The target is an F5/8 type C domain-containing protein from Stentor coeruleus, possibly just one domain of it. The binder is a nanobody, and both chains are numbered sequentially as shown.

Target: MYLPKKCLAIGNTCVNNYYYQVKSFDVKPWPPDRGKNITIDMGGVFHQSVTVADIGIGQSINNQSWKYSTVTVNQAFSNGESHTFSTAIPAGSDPGSYYIQYSLKGLSDIFIACWSFEYQLS

Starting nanobody: QVQLQESGGGLVQAGGSLRLSCAASGRTDNILLMGWFRQAPGKEREFVTAIIVGDGRTNYADSVKGRFTISRDNAKNTAYLQMNSLKPEDTAVYYCAGSELVRARAAEDYKYWGQGTQVTVSS

The two are predicted to dock like this:
């Protein structure tokens, strides 16, 4: 007989989700493979009307200085609207500890959402 | 639009203690990490410790681990640095810093800085 255990989301929020409530956060494949891409899918619901200007993606390897990139969105969302943000990034080519910060940024550079996760590459 | 203000620095004998405070004001919702750096004369700023605003997880430089403790009062947007068992080599200007990243040890990854407070540890 199968008894499901509580599923934990990969990673954690890095802000209080005043604008966008994260309902799911998936990274595929999991765990990531060195030299291959991962796809990040963040699903959730907007609780305020807001424009998402960019997806911000920070990456740190072995606690070194962060590299940062953005994906332009420039899309308005309404209170009550559901939306999934999907982004593919390289998992990394070097072995080590990886930290990823995945965020939605508004027009005034505010955090609309922020999620961080980590993985090891061997 | 963000101000970080340190307080609590001073002169103390080796083996003594000091408590530093860093109050954040203005648009502080982008500060995900609050931390402390220090700079001795003629040296680069070095990471001391940081605390994640959202969940309170901490990180310490090896040179201060076990002697220094960072904490935060979420309601006041204030971080505290309790410094115990102080040594002359802890003498430096201590800077409060804030980051939009949840994990940062390099000064270049911190966006917001206070003016600094002098800590002097006499032998």

The site spans target strands carrying Y99, Q101, D109 and F111, and loops around C14 and W66. At the start, the nanobody's CDR1 loop lies against target F111, while CDR3 reaches across to target W66 and Y99. Every structure and binding outcome here is computed, with nothing measured.

## Trial 1: CDR3 arginines

What happens when R103L and R105L replace positive charges with hydrocarbon?

Result: A large predicted loss, so the start remains the running best. Binder R103 hydrogen-bonds to target N63 and W66 and rests against Y99. In a shifted pose, L103 meets target G56, F111 and K105 instead, while binder 105 moves from the fringe of target N63 to target D109. Binder N30 loses its contacts, suggesting that the disruption extends beyond CDR3.

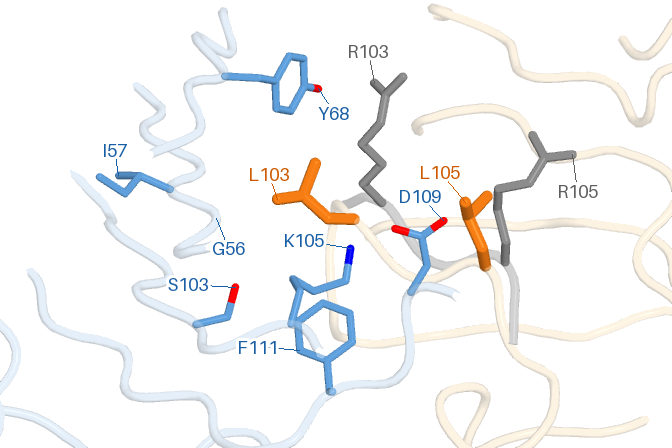
R103L and R105L near target G56, K105, D109 and F111, with the old binder laid onto the new pose, old side chains gray, new ones orange and target residues blue. Throughout, dashed lines are the polar contacts of just the one model drawn; only those that persist from model to model count as bonds in the text.

## Trial 2: CDR1 and CDR3

How does the nanobody fare with N30S and L101R?

Result: The pair is predicted to stabilize the complex and becomes the running best. Binder S30 keeps the hydrogen bond to the target D109 backbone but gives up F111. The longer R101 reaches target Y68 as well as W66, and binder D29 gains target Y19 and I110. This wider coverage may outweigh polar contacts lost in CDR3.

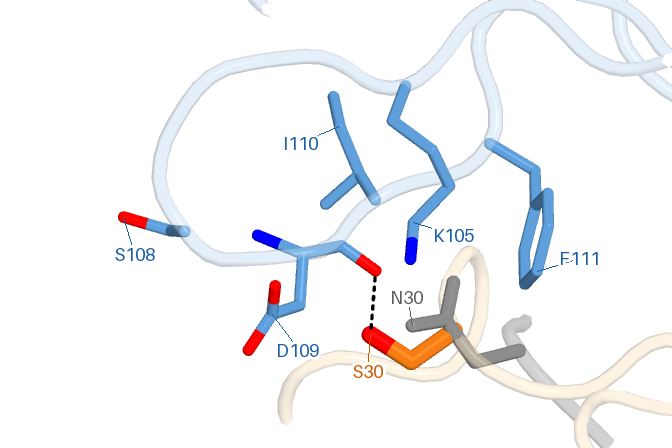
N30S beside target D109, I110 and F111.

## Trial 3: Larger side chains

Is there room for L32Y and the CDR3 substitutions E100F and V102L?

Result: The variant scores far below the running best. No reliable pose emerges, so only the old contacts are known. Binder L32 and E100 both touch target F111, while V102 nestles among target C14, W66, Y99 and Q101. Added bulk may crowd this region.

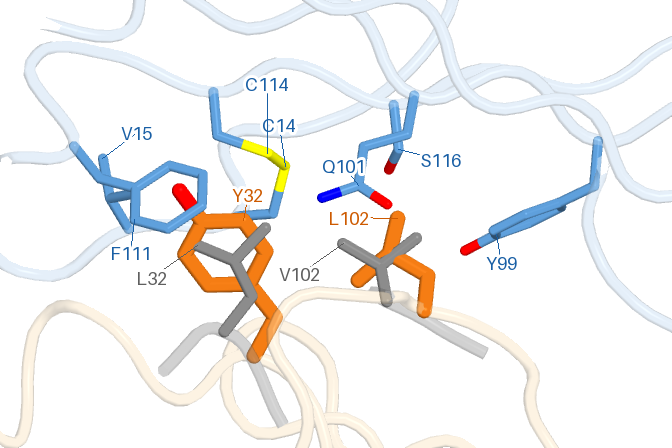
V102L and L32Y near target C14, Q101 and F111.

## Trial 4: Glycine out, glycine in

What follows from G54S in CDR2 with R101G in CDR3?

Result: The pair is predicted to be neutral and is not kept. Where binder G54 only grazes the target, S54 meets C14 and V15 and makes a backbone hydrogen bond to N16. Binder G101 largely surrenders target W66 and Y68, so the two effects may cancel.

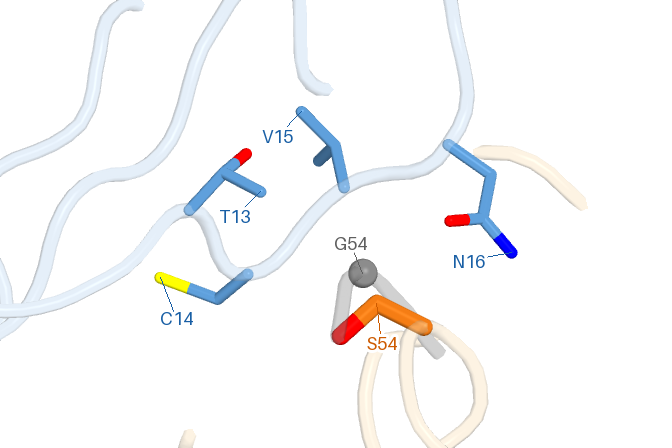
G54S beside target T13, C14, V15 and N16.

## Trial 5: All three CDRs

What do L32D, V53R and R101Y do together?

Result: They are predicted to destabilize the complex severely, and the binder cannot be placed with confidence. Binder V53 is peripheral, and R101 lies against target W66 and Y68. L32D puts a charge where leucine meets target F111 and C114, a plausible cost, though not an isolated one.

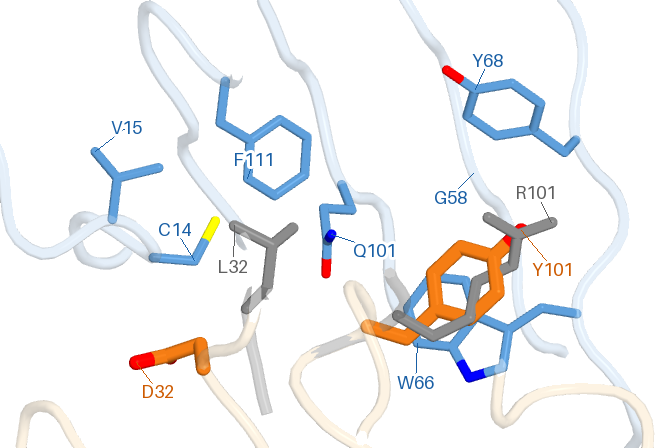
R101Y and L32D near target W66, Y68 and F111.

## Trial 6: Moving positive charge

How does V53K combine with R101A and R103V?

Result: The combination is predicted to be strongly deleterious. Binder K53, like valine, only brushes target N16. A101 keeps target W66 but loses Y68, and V103 keeps target W66 and Y99 but loses the N63 hydrogen bond. These modest changes do not readily explain so large a drop.

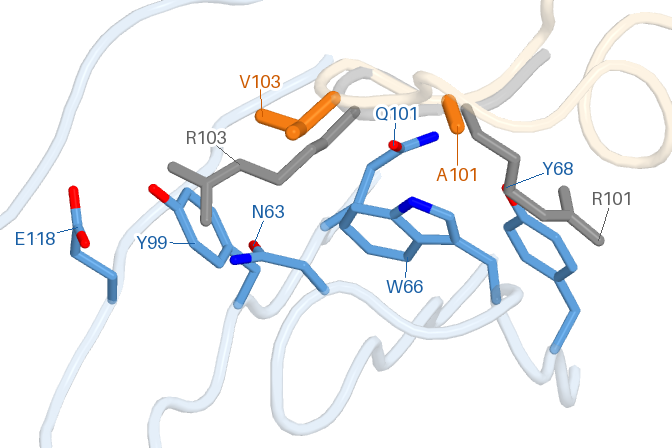
R103V and R101A near target N63, W66, Y68 and Y99.

## Trial 7: Tyrosines in CDR1

What comes of R27Y and D29Y, together with E100G?

Result: A large predicted loss. Binder Y27 lets go of target S108, while Y29 trades aspartate's hydrogen bond to target Y19 for packing against N17 and Y19. G100 keeps its backbone bond to target Q101 but has no side chain to cover F111. Binder S30 also loses its hydrogen bond, so the cost may be shared.

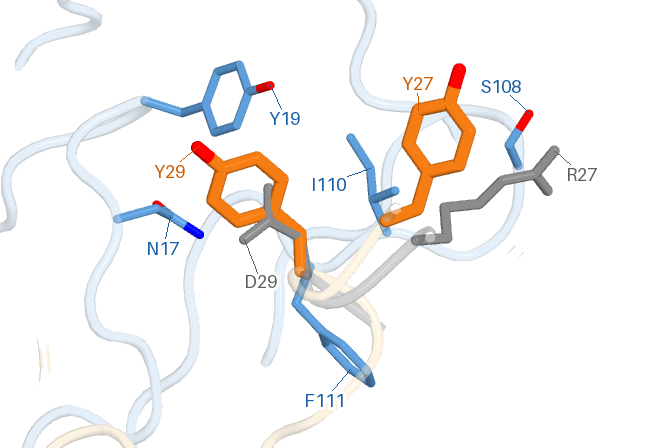
D29Y and R27Y near target N17, Y19, S108 and I110.

## Trial 8: Leucines in CDR2 and CDR3

What is the effect of G54L with R101L?

Result: This design scores above the running best and replaces it. Binder L54 settles against target T13, C14 and V15, which glycine hardly reaches. The restored L101 covers target W66 and Y68 without a charge, and binder E108 regains its hydrogen bond to target S65. Leucine plausibly suits both largely nonpolar patches, although some CDR1 contacts disappear.

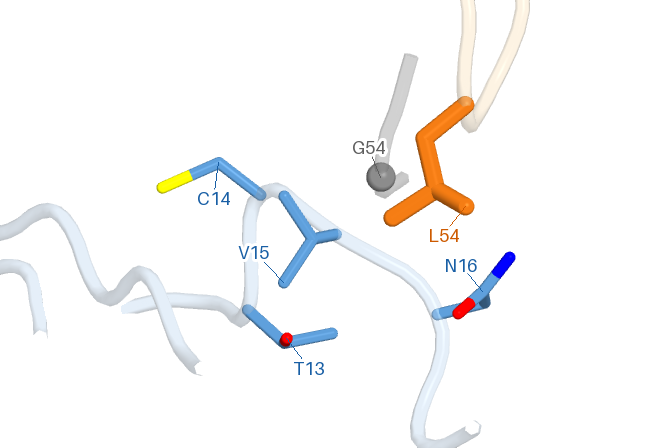
G54L beside target T13, C14, V15 and N16.

## Trial 9: CDR3 acids

How does the complex respond to E108A and D109E?

Result: The pair is predicted to be deleterious. Alanine cannot make binder E108's hydrogen bond to target S65. Binder E109 still touches target W66 but loses aspartate's bond to that residue's backbone and its contact with S65. Keeping the charge is apparently not enough to keep the geometry.

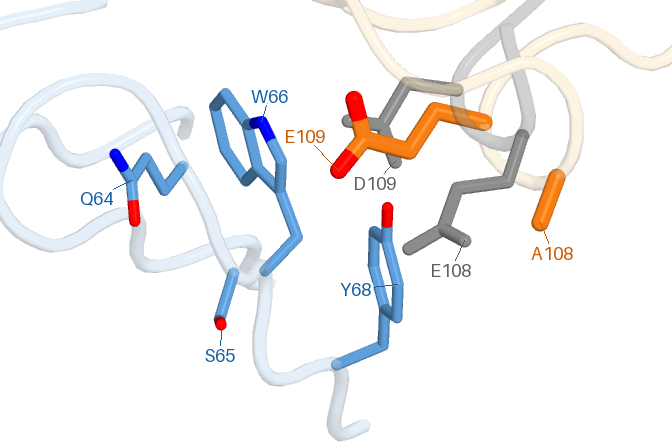
D109E and E108A near target S65 and W66.

## Trial 10: The interface rim

Do D29I, R57T and A106T matter, at positions that scarcely touch the target?

Result: The variant scores far below the running best. The pose shifts, taking binder 29 from beside target I110 and F111 over to S60, N63, W66 and Y99. Neither threonine finds a steady partner, and binder E108 loses target S65. The exposed isoleucine may favor a competing arrangement.

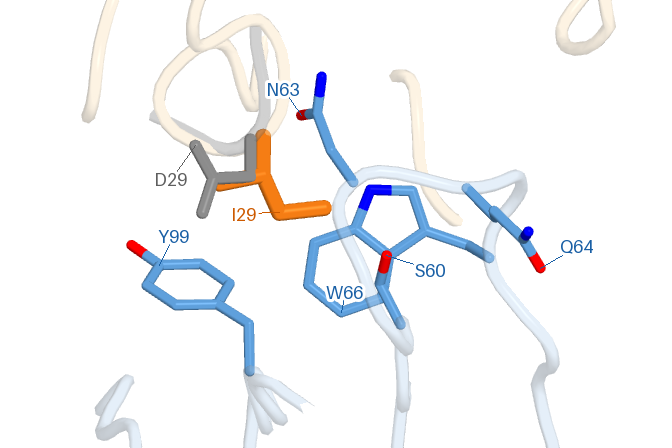
D29I near target S60, N63, W66 and Y99, with the old binder laid onto the new pose.

## Trial 11: CDR2 and CDR3

Where do L54M, L101N and D109E leave the design?

Result: They are predicted to destabilize the complex. Binder M54 covers the same target residues as leucine, but the polar N101 loses target Y68. Binder E109 again lacks the hydrogen bond to target W66, and binder E108 loses its bond to S65. Weaker anchoring of this target loop is a reasonable inference.

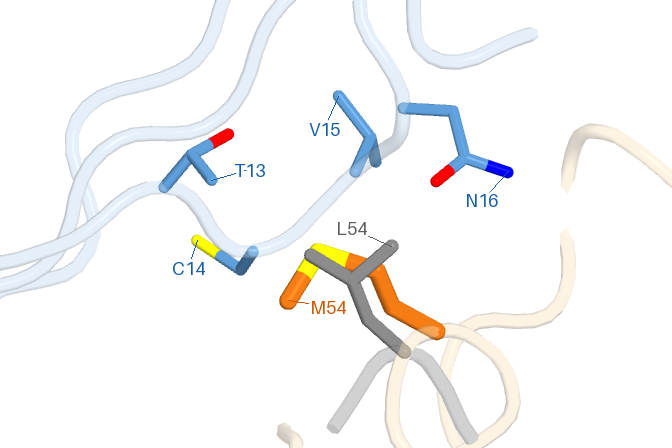
L54M beside target T13, C14 and V15.

## Trial 12: Prolines

What happens when R27P and V102P stiffen CDR1 and CDR3?

Result: No appreciable change is predicted, and the running best stays. Binder 27 has little contact to lose. P102 lacks a backbone NH and loses valine's hydrogen bond to target Q101, along with C14. Its ring fits against target W66, Q101 and S116, perhaps compensating.

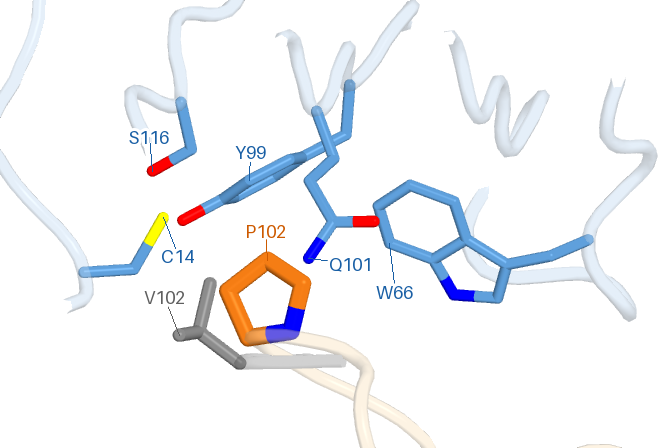
V102P among target C14, W66, Q101 and S116.

## Trial 13: Rings in CDR3

How do L101P, A104F and D109Y sit around target W66?

Result: A large predicted loss, with no dependable pose. Binder L101 and D109 both engage target W66 in the running best, and A104 lies close by. Constraining the backbone, adding bulk and replacing a hydrogen-bonding aspartate could each disturb that fit.

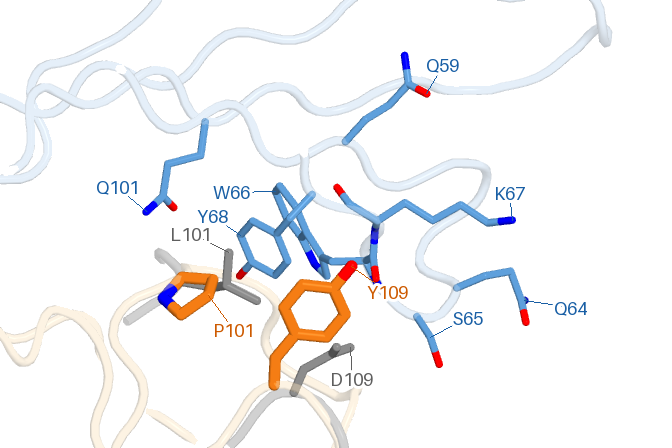
D109Y and L101P near target S65, W66 and Y68, with the variant laid onto the earlier pose.

## Trial 14: Branched side chains

What do L54T, R57L and L101I bring?

Result: They are predicted to be strongly deleterious, leaving the pose unresolved. Binder R57 only skims target N12, but the leucines cover target T13 to V15 and W66 and Y68. Threonine and isoleucine branch next to the backbone, which might alter either loop's shape.

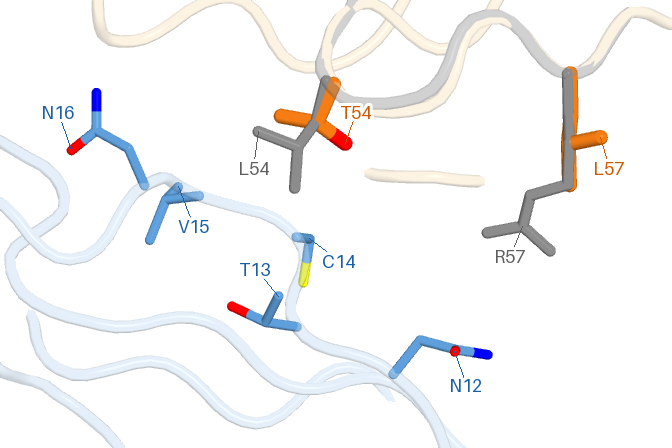
L54T and R57L near target N12, T13, C14 and V15, with the variant laid onto the earlier pose.

## Trial 15: CDR1 and CDR2

What is the outcome of S30N with L54Y?

Result: The variant scores about level with the running best and is set aside. Binder S30 by now only grazes target F111, whereas N30 rests against it and bonds to the target D109 backbone. Y54 adds target N16 to leucine's contacts. More contact does not guarantee a predicted gain.

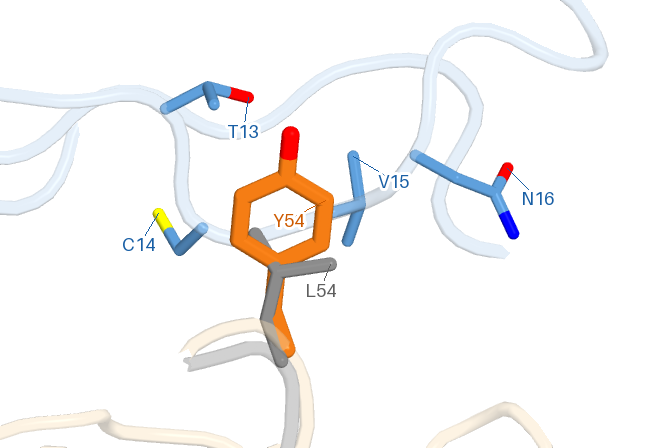
L54Y beside target T13, C14, V15 and N16.

## Trial 16: CDR1 and CDR3

How does S30N fare with E100D and R103M?

Result: The set is predicted to be beneficial and becomes the running best. Binder N30 recovers target D109 and F111. The shorter D100 retains target Q101 and F111, shedding both a salt bridge to target K105 and a close approach to the like-charged target D109. M103 exchanges arginine's hydrogen bonds for flexible, nonpolar contact with target W66 and Y99. Less repulsion and better packing may both contribute.

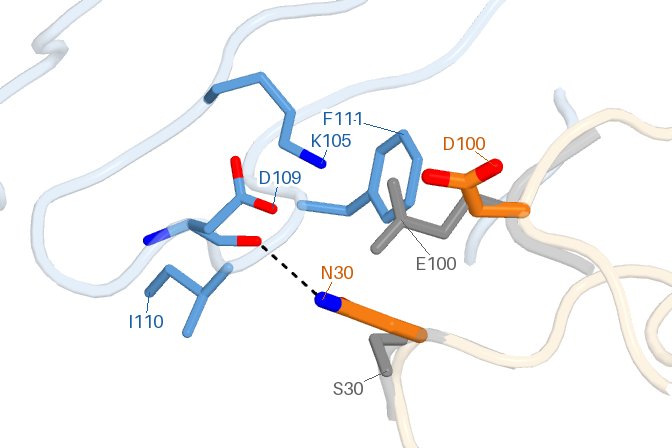
E100D and S30N near target K105, D109 and F111.

## What this target wants

The overall best comes from trial 16 and scores far above the start, with a confidently modelled interface. Positions 30 and 101 have reverted, leaving G54L, E100D and R103M.

Final nanobody: QVQLQESGGGLVQAGGSLRLSCAASGRTDNILLMGWFRQAPGKEREFVTAIIVLDGRTNYADSVKGRFTISRDNAKNTAYLQMNSLKPEDTAVYYCAGSDLVMARAAEDYKYWGQGTQVTVSS

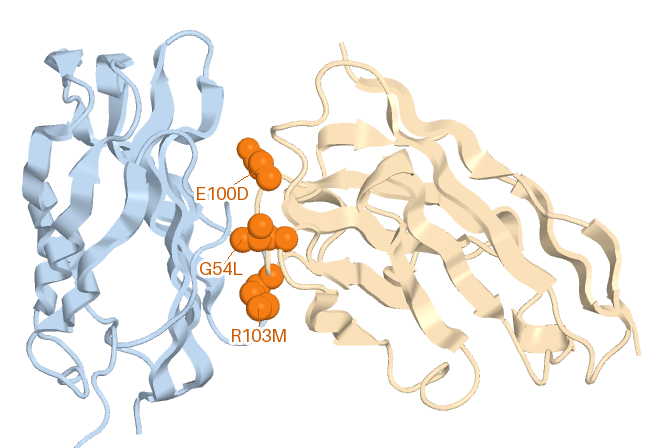
The final complex, with the target pale blue, the binder pale orange and side chains that differ from the start as orange spheres.

The predictions favor nonpolar side chains on the target's nonpolar patches: binder L32 against target V15 and F111, L54 against T13 to V15, L101 against W66, and M103 against W66 and Y99. Shape seems to matter, since variants with leucine or valine at binder 103 fare poorly.

They also favor well-placed polar anchors. Binder N30 bonds to the target D109 backbone, binder E108 to target S65, and binder D109 to the target W66 backbone. Binder D100 and V102 hold target Q101 through backbone hydrogen bonds, though a variant with proline at 102 is tolerated.

The predictions argue against charge or an aromatic ring at binder 32, phenylalanine or glycine at 100, longer residues at 109, and bulky hydrophobic residues at 29. Because every trial combines substitutions, these preferences are inferences rather than isolated effects.